The starting design is a nanobody modelled against an archaeal acylphosphatase.

Target: MEELCAEILIIGKVQRVFYRANTKKLALELGLKGYVQNQNDGSVKIIAKGTKSRIKELELWCHQGPKLASVKTVQIQYTKLQEEFTTFERR

Starting nanobody: QVQLQESGGGLVQPGGSLRLSCAASGLTSSRYTLGWFRQAPGKEREFVAMINLLFGQTDYADSVKGRFTISRDNGKNTVYLQMDSLKPEDTAVYYCAAVKGVYIYYRRVEDYDSWGQGTQVTVSS

Computed backbone of the complex, before any changes:
């Protein structure tokens, strides 16, 4: 089992629609660690650490998001990030 | 292995109500959606309602909005379909279905992996 780290950027109507709360709920269910954060430009950023299959499940959900979200673009890139996460947080 | 058992079907007059139950076993996580579908004679199986067990989100076919309510028992894997203001066109075999996944909405027959045996609902004078 290989642990990876991904940065996911979600562009669209994705703030003030419970996007971060639902991201955390799914990430915890998947056993992913990291965080989800609103960006000043209206996007949402996710840092997710875990297996590739679990990160891909989170990415799939990101394209849909919660009911009130309107997702335009989901961008993902894998990084070699230092280990600093004990859980998955909203920031 | 997910197993689904429907109950609560029967004969009811137009304008009446019925409550269907679906008992689910074998769910290995909270990442399931449970749905109700129906099939009238000579017609294809169609979506009625769903509830996402992880997110709590519900969804309904337009033909039943405002008349049907899907809900779940807290702490148990039993899902209910409260059917009010029943019409003859609601006559069908009603099926409970389940799917494991990360999407919030699952509306198509092919989205669901597990199916119950069905329960007959007949709305007639």
């Amino acid at each position: 089992m290989e642990e990876l780290c991904a940065e996911i950027l979600i562009i669209g109507k994705v703030q003030r629609v419970f996007y971060r709360a639902n991201t955390k709920k799914l990430a915890l269910e998947l056993g992913l660690k990291g965080y989800v954060q609103n960006q000043n430009d209206g996007s949402v950023k996710i840092i997710a650490k875990g297996t590739k299959s679990r990160i891909k499940e989170l990415e799939l959900w990101c394209h849909q998001g919660p009911k009130l979200a309107s997702v335009k673009t989901v961008q993902i890139q894998y990084t070699k990030l230092q280990e600093e996460f004990t859980t998955f947080e909203r920031r | 292995q997910v197993q689904l058992q429907e109950s609560g079907g029967g004969l009811v007059q137009p304008g009446g109500s019925l409550r269907l139950s679906c008992a689910a076993s074998g769910l290995t996580s909270s990442r399931y959606t449970l749905g109700w579908f129906r099939q009238a004679p000579g017609k294809e199986r169609e979506f009625v309602a769903m509830i996402n067990l992880l997110f709590g989100q519900t969804d309904y076919a337009d033909s039943v909005k405002g008349r049907f309510t899907i809900s779940r028992d807290n702490g148990k894997n039993t899902v209910y379909l409260q059917m009010d203001s029943l019409k003859p066109e609601d006559t069908a075999v009603y099926y409970c279905a389940a799917v494991k996944g990360v999407y919030i909405y699952y509306r198509r027959v092919e989205d669901y992996d597990s199916w119950g045996q069905g329960t007959q609902v007949t709305v007639s004078s």

Numbering runs sequentially along each chain, without an antibody scheme. The binder's CDR1 sits by target E29, L30 and E57, and its CDR2 covers N22, K25, L26 and W61, all in helices. CDR3 stretches from L26 and W61 to the target loop at P66 and K67. All structures and outcomes here are computed, and none has been measured in the laboratory.

## F55R

Binder F55 packs against target N22, K25 and W61. Can arginine take its place? Predicted binding is reduced, and the mutant has no reliable pose. Losing a ring beside W61 and adding positive charge near K25 may both contribute.

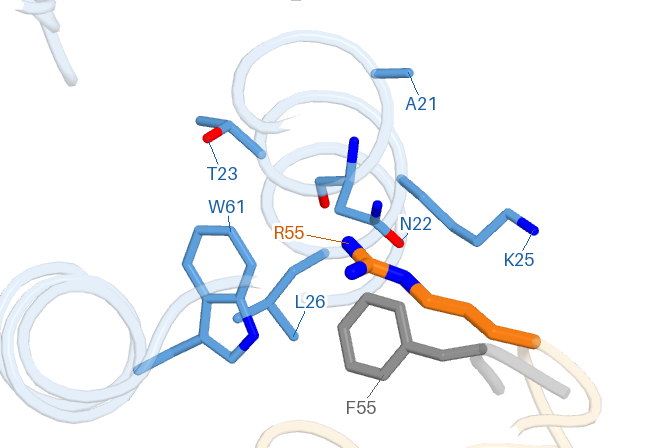
F55R laid onto the earlier pose near target N22, K25 and W61, with the old side chain gray, the new one orange and target residues blue. In every panel, a dashed line is a polar contact in that particular model; the text goes by what most predictions agree on, which may be fewer bonds.

## V102R

What does arginine do at binder V102, which touches target L26 and W61? The predicted effect is negative. The binding position becomes uncertain, perhaps because a long, charged side chain suits these hydrophobic neighbors poorly.

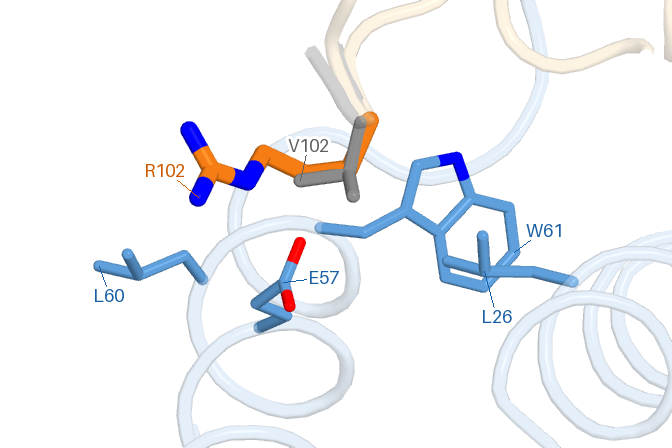
V102R with target L26, E57, L60 and W61.

## L54Y/Y103W

Binder L54 rests on target K25 and L26, and binder Y103 on target L60 and Q64. What happens when both grow? The modelled interaction gets weaker, with no dependable placement. Crowding is possible, but neither substitution can be singled out.

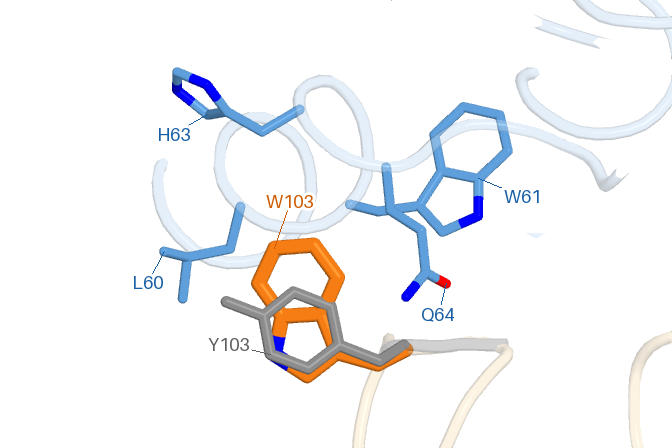
Y103W laid onto the earlier pose by target L60, W61 and Q64.

## R31K/L54M

Binder R31 forms a salt bridge with target E57 and touches E29 and L30, close to the target's like-charged R54. Can it become lysine while binder L54, on target K25 and L26, becomes methionine? The pair is expected to hurt and leaves the pose unresolved. Charge and hydrophobicity are preserved, so shape may matter at either site.

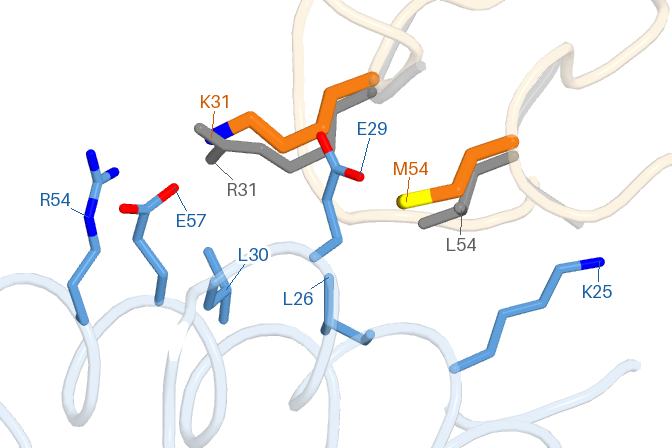
R31K/L54M with target K25, L26, E29 and E57.

## V102P/I104R

Binder V102 meets target L26 and W61, while binder I104 packs on target P66 and hydrogen-bonds to Q64 through its backbone. How do proline and arginine fare? Predicted binding is essentially unchanged, so the starting design remains the current lead.

P102 contacts target E57 and W61. R104 retains the old contacts, hydrogen-bonds to the target's G65 backbone and reaches K67. Extra contacts need not yield a gain, though the substitutions could be offsetting each other.

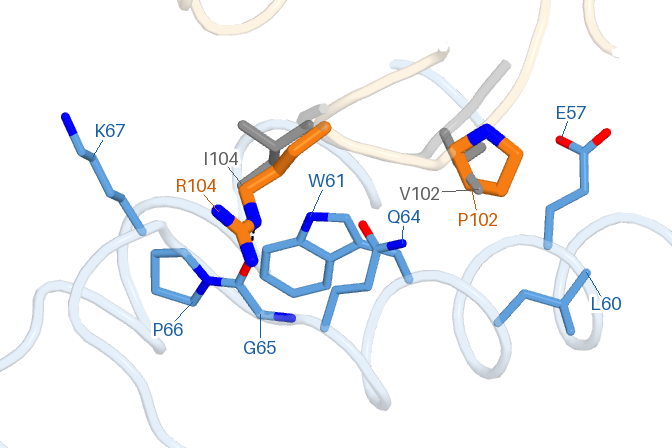
V102P/I104R with target E57, W61 and Q64 through K67.

## L54A

How does alanine compare with binder L54 against target K25 and L26? It is predicted to be deleterious, and no convincing pose emerges. A methyl group probably covers too little of this surface.

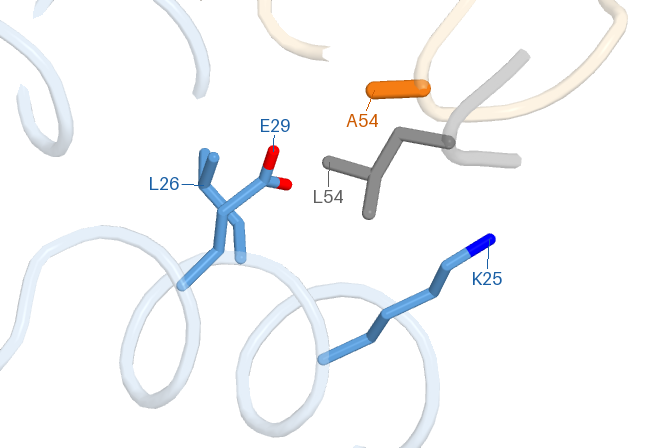
L54A with target K25, L26 and E29.

## L54W

What about tryptophan for binder L54, over the same target K25 and L26? Predicted binding is reduced, with the arrangement left uncertain. Its double ring may be too bulky here.

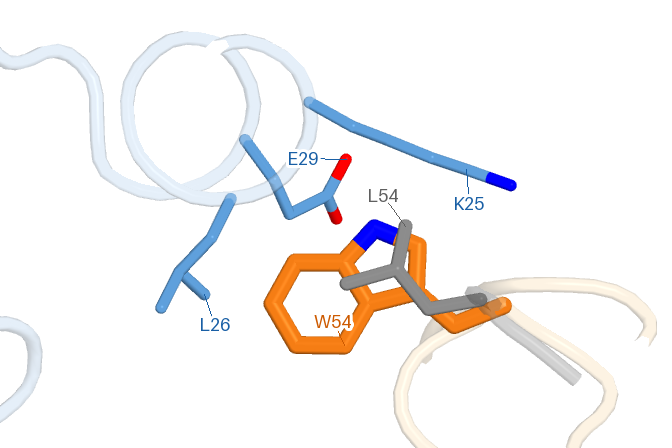
L54W beside target K25, L26 and E29.

## S29L/F55S

Binder S29 only grazes target E29, whereas binder F55 lies against target N22, K25 and W61. What follows from enlarging the first and shrinking the second? The predicted effect is negative, and the complex lacks a trustworthy pose. Losing the ring would fit the F55R result, although S29L may share the blame.

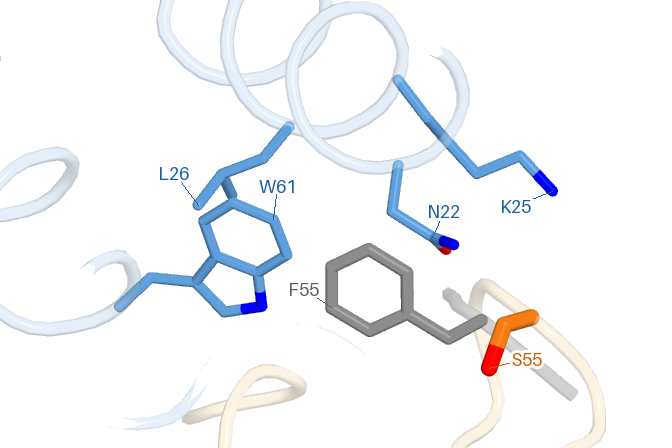
F55S laid onto the earlier pose near target N22, K25 and W61.

## I104A

Binder I104 contacts target P66 with its side chain and Q64 with its backbone. What does trimming it to alanine do? Predicted binding is improved, and this mutant becomes the current lead.

A104 only brushes target Q64, and binder V102 loses its packing on L26 and W61. However, binder Y103 gains a hydrogen bond to target E57 and packing on W61. The smaller residue may let CDR3 settle differently.

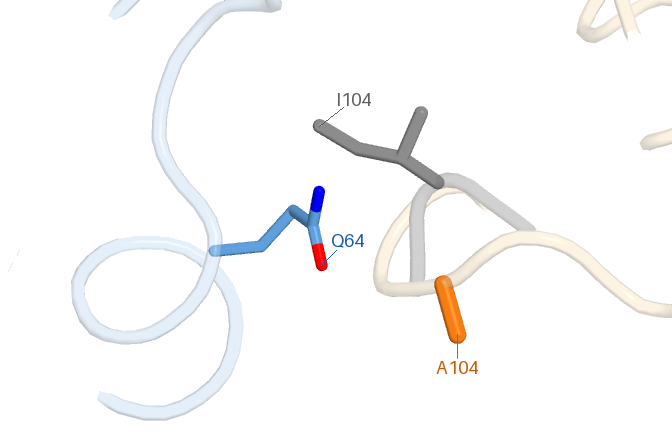
I104A near target Q64, with the old binder laid onto the new pose.

## R31G

In the current lead, binder R31 pairs with target E57 and touches L26, E29 and L30, still near target R54. What if glycine replaces it? The modelled interaction gets much weaker, and no credible pose remains. The salt bridge and packing probably outweigh any repulsion from R54.

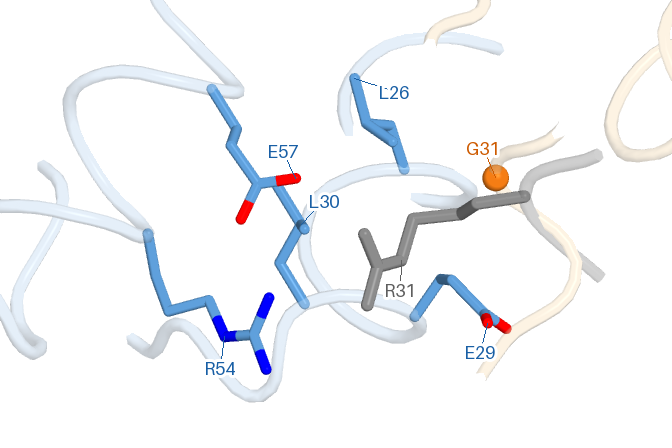
R31G with target L26, E29, L30, R54 and E57.

## L54I

Binder L54 packs on target K25 and L26, and its backbone now hydrogen-bonds to K25. Does switching to isoleucine matter? The substitution is predicted to be neutral and is not kept.

I54 touches only target L26, and binder Y103 loses its bond to E57. In possible compensation, binder F55 reaches target L26, binder Q57 packs on target K67, and binder D59 forms a salt bridge with that lysine.

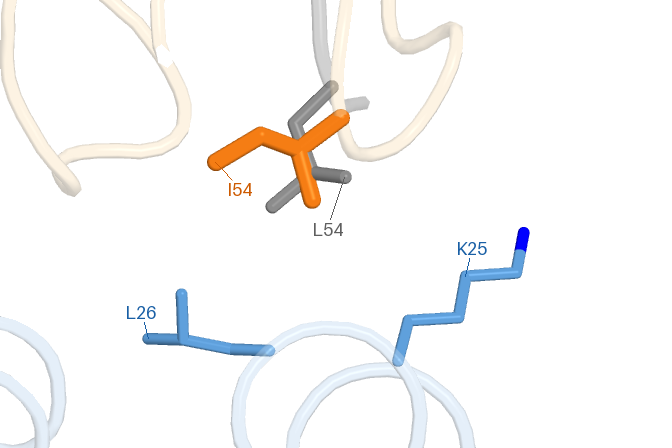
L54I with target K25 and L26.

## S29F/R31N

Binder S29 skims target E29, while binder R31 bridges to target E57 and packs on L26, E29 and L30. How do phenylalanine and asparagine compare? Predicted binding is sharply reduced, and the placement is unreliable. Asparagine lacks arginine's reach and charge, which echoes R31G, but S29F is not tested alone.

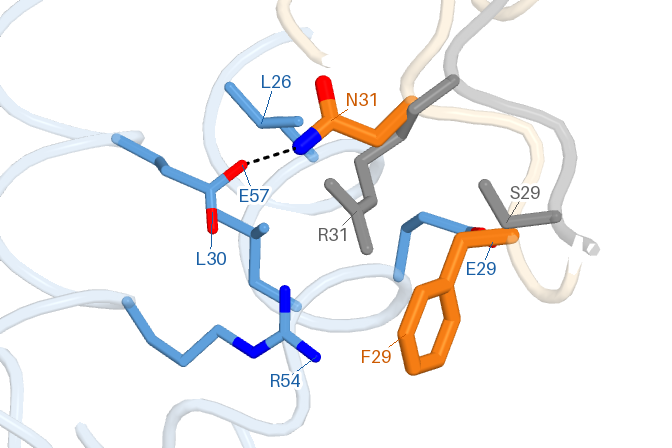
S29F/R31N near target L26, E29, L30 and E57.

## Y103L

Binder Y103 hydrogen-bonds to target E57 and lies on L60 and W61. What is the effect of leucine? It is expected to help, and Y103L joins I104A in the current lead.

L103 packs on target Q64 instead. Binder V102 regains target L26, and the backbone of binder T58 bonds to target K67. Tyrosine's hydrogen bond appears dispensable, and the gain may come from these wider adjustments.

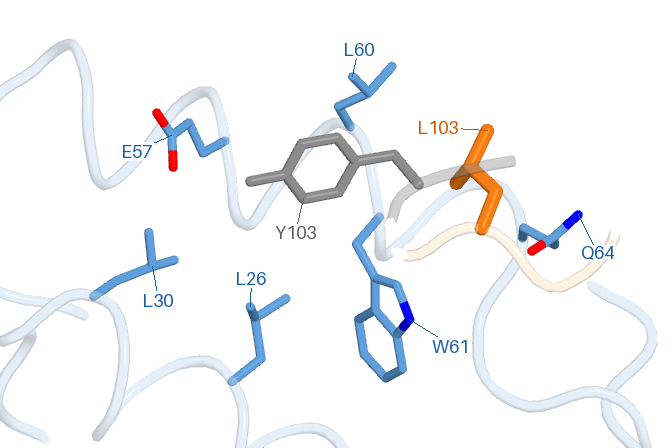
Y103L with target E57, L60, W61 and Q64.

## A104G

In the current lead, binder A104 makes a backbone hydrogen bond to target Q64. What happens without its methyl group? The predicted effect is strongly negative.

The Q64 bond survives and binder F55 gains target L26. Yet binder L54 and T58 lose their backbone bonds to target K25 and K67, respectively, and binder V102 leaves L26. Glycine may make CDR3 too flexible, since local contacts do not explain the drop.

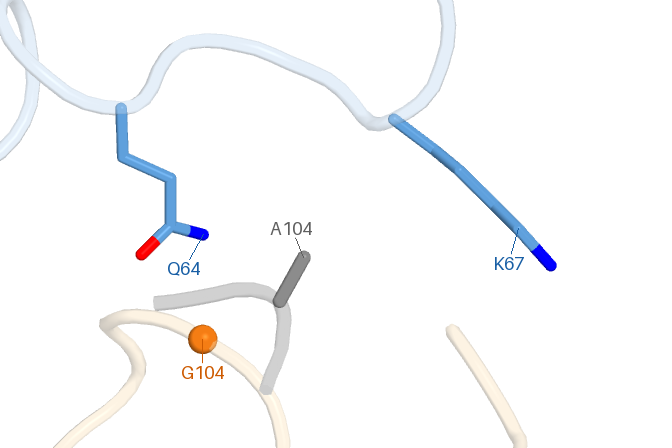
A104G with target Q64 and K67.

## L103F

Binder L103 leans on target Q64. What would a phenyl ring change? Predicted binding stays about the same, so leucine is retained. F103 touches target W61 as well as Q64, suggesting that either nonpolar side chain fits and the added contact is worth little.

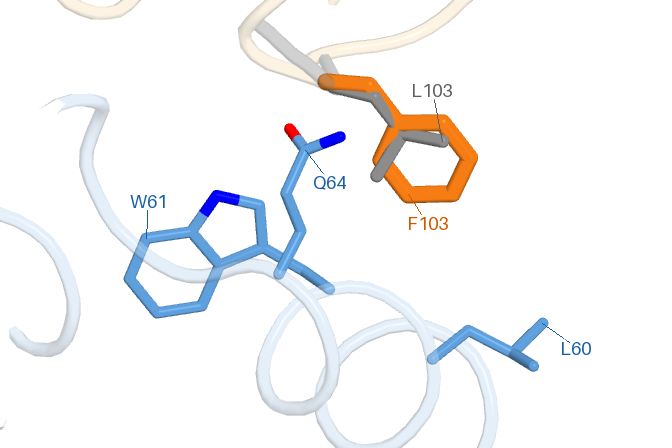
L103F with target L60, W61 and Q64.

## S30D/L54F

Binder S30 hydrogen-bonds to target E29 through both backbone and side chain. Binder L54 packs on target K25, L26 and E29, with a backbone bond to K25. How do aspartate and phenylalanine perform together? The modelled interaction gets much stronger, and both substitutions enter the current lead.

D30 makes no lasting target contact, and F54 keeps the packing without the backbone bond. Binder R31 gives up target L30 but gains a salt bridge with E29, while binder F55 shifts from target K25 to L26. Binder Q57 hydrogen-bonds to the target's K67 backbone. Releasing E29 to R31 may help, as may a flat ring on the helix, but their contributions cannot be separated.

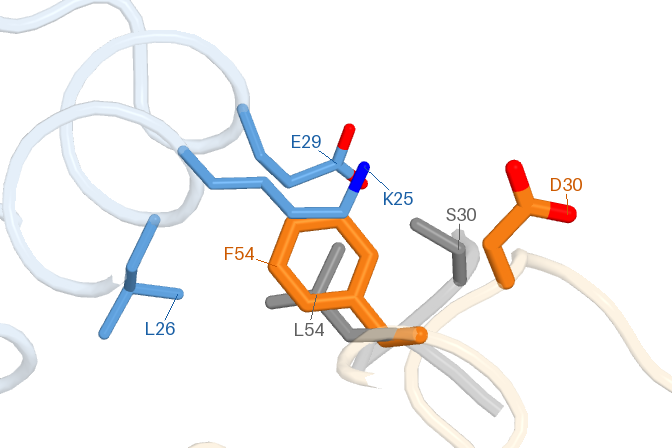
S30D/L54F with target K25, L26 and E29.

## D59S

Binder D59 forms a salt bridge with target K67. Can serine stand in? The substitution is predicted to be highly deleterious.

S59 has no persistent contact, binder Q57 loses its bond to target K67, and binder V102 leaves target E57. Binder R31 regains target L30, and binder F54 and F55 recover K25 contacts as F55 leaves L26. The charge pair probably anchors this edge of the interface.

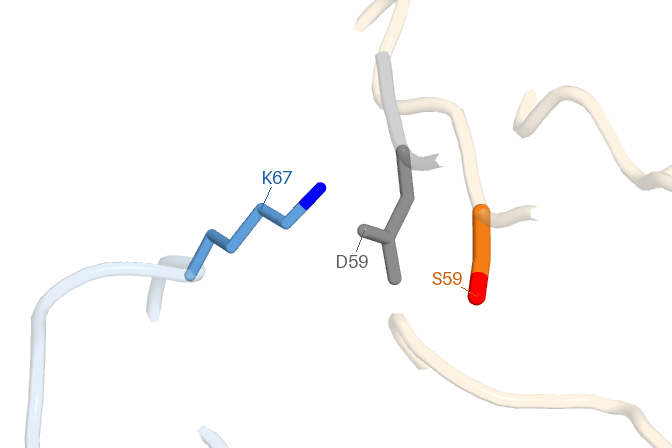
D59S with target K67.

## What the predictions favor

The best design overall is S30D/L54F/Y103L/I104A. Its predicted binding is greatly improved over the start, with moderate confidence in the modelled interface.

Final nanobody: QVQLQESGGGLVQPGGSLRLSCAASGLTSDRYTLGWFRQAPGKEREFVAMINLFFGQTDYADSVKGRFTISRDNGKNTVYLQMDSLKPEDTAVYYCAAVKGVLAYYRRVEDYDSWGQGTQVTVSS

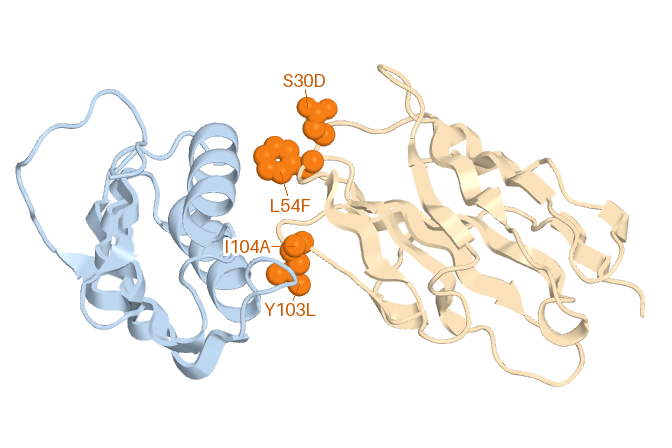
The whole final complex, with the target pale blue, the binder pale orange and side chains that differ from the start as orange spheres.

The predictions favor a hydrophobic center flanked by charge pairs. On one side, binder R31 bridges target E29 and E57. On the other, binder D59 pairs with target K67, supported by hydrogen bonds from binder Q57 and T58. Removing either charged side chain carries a large predicted cost.

In the center, binder F54 covers target K25, L26 and E29, and binder F55 covers N22, L26 and W61. Position 54 suits leucine, isoleucine or, alongside D30, phenylalanine, while alanine and tryptophan are disfavored. Binder 102 suits a compact nonpolar residue against target L26 and W61, and arginine is best avoided there and at binder 55.

Near target Q64, the models prefer leucine or phenylalanine at binder 103 and alanine at 104, with the backbones of binder A104 and Y105 supplying hydrogen bonds. Position 104 favors a small side chain, but glycine should be avoided.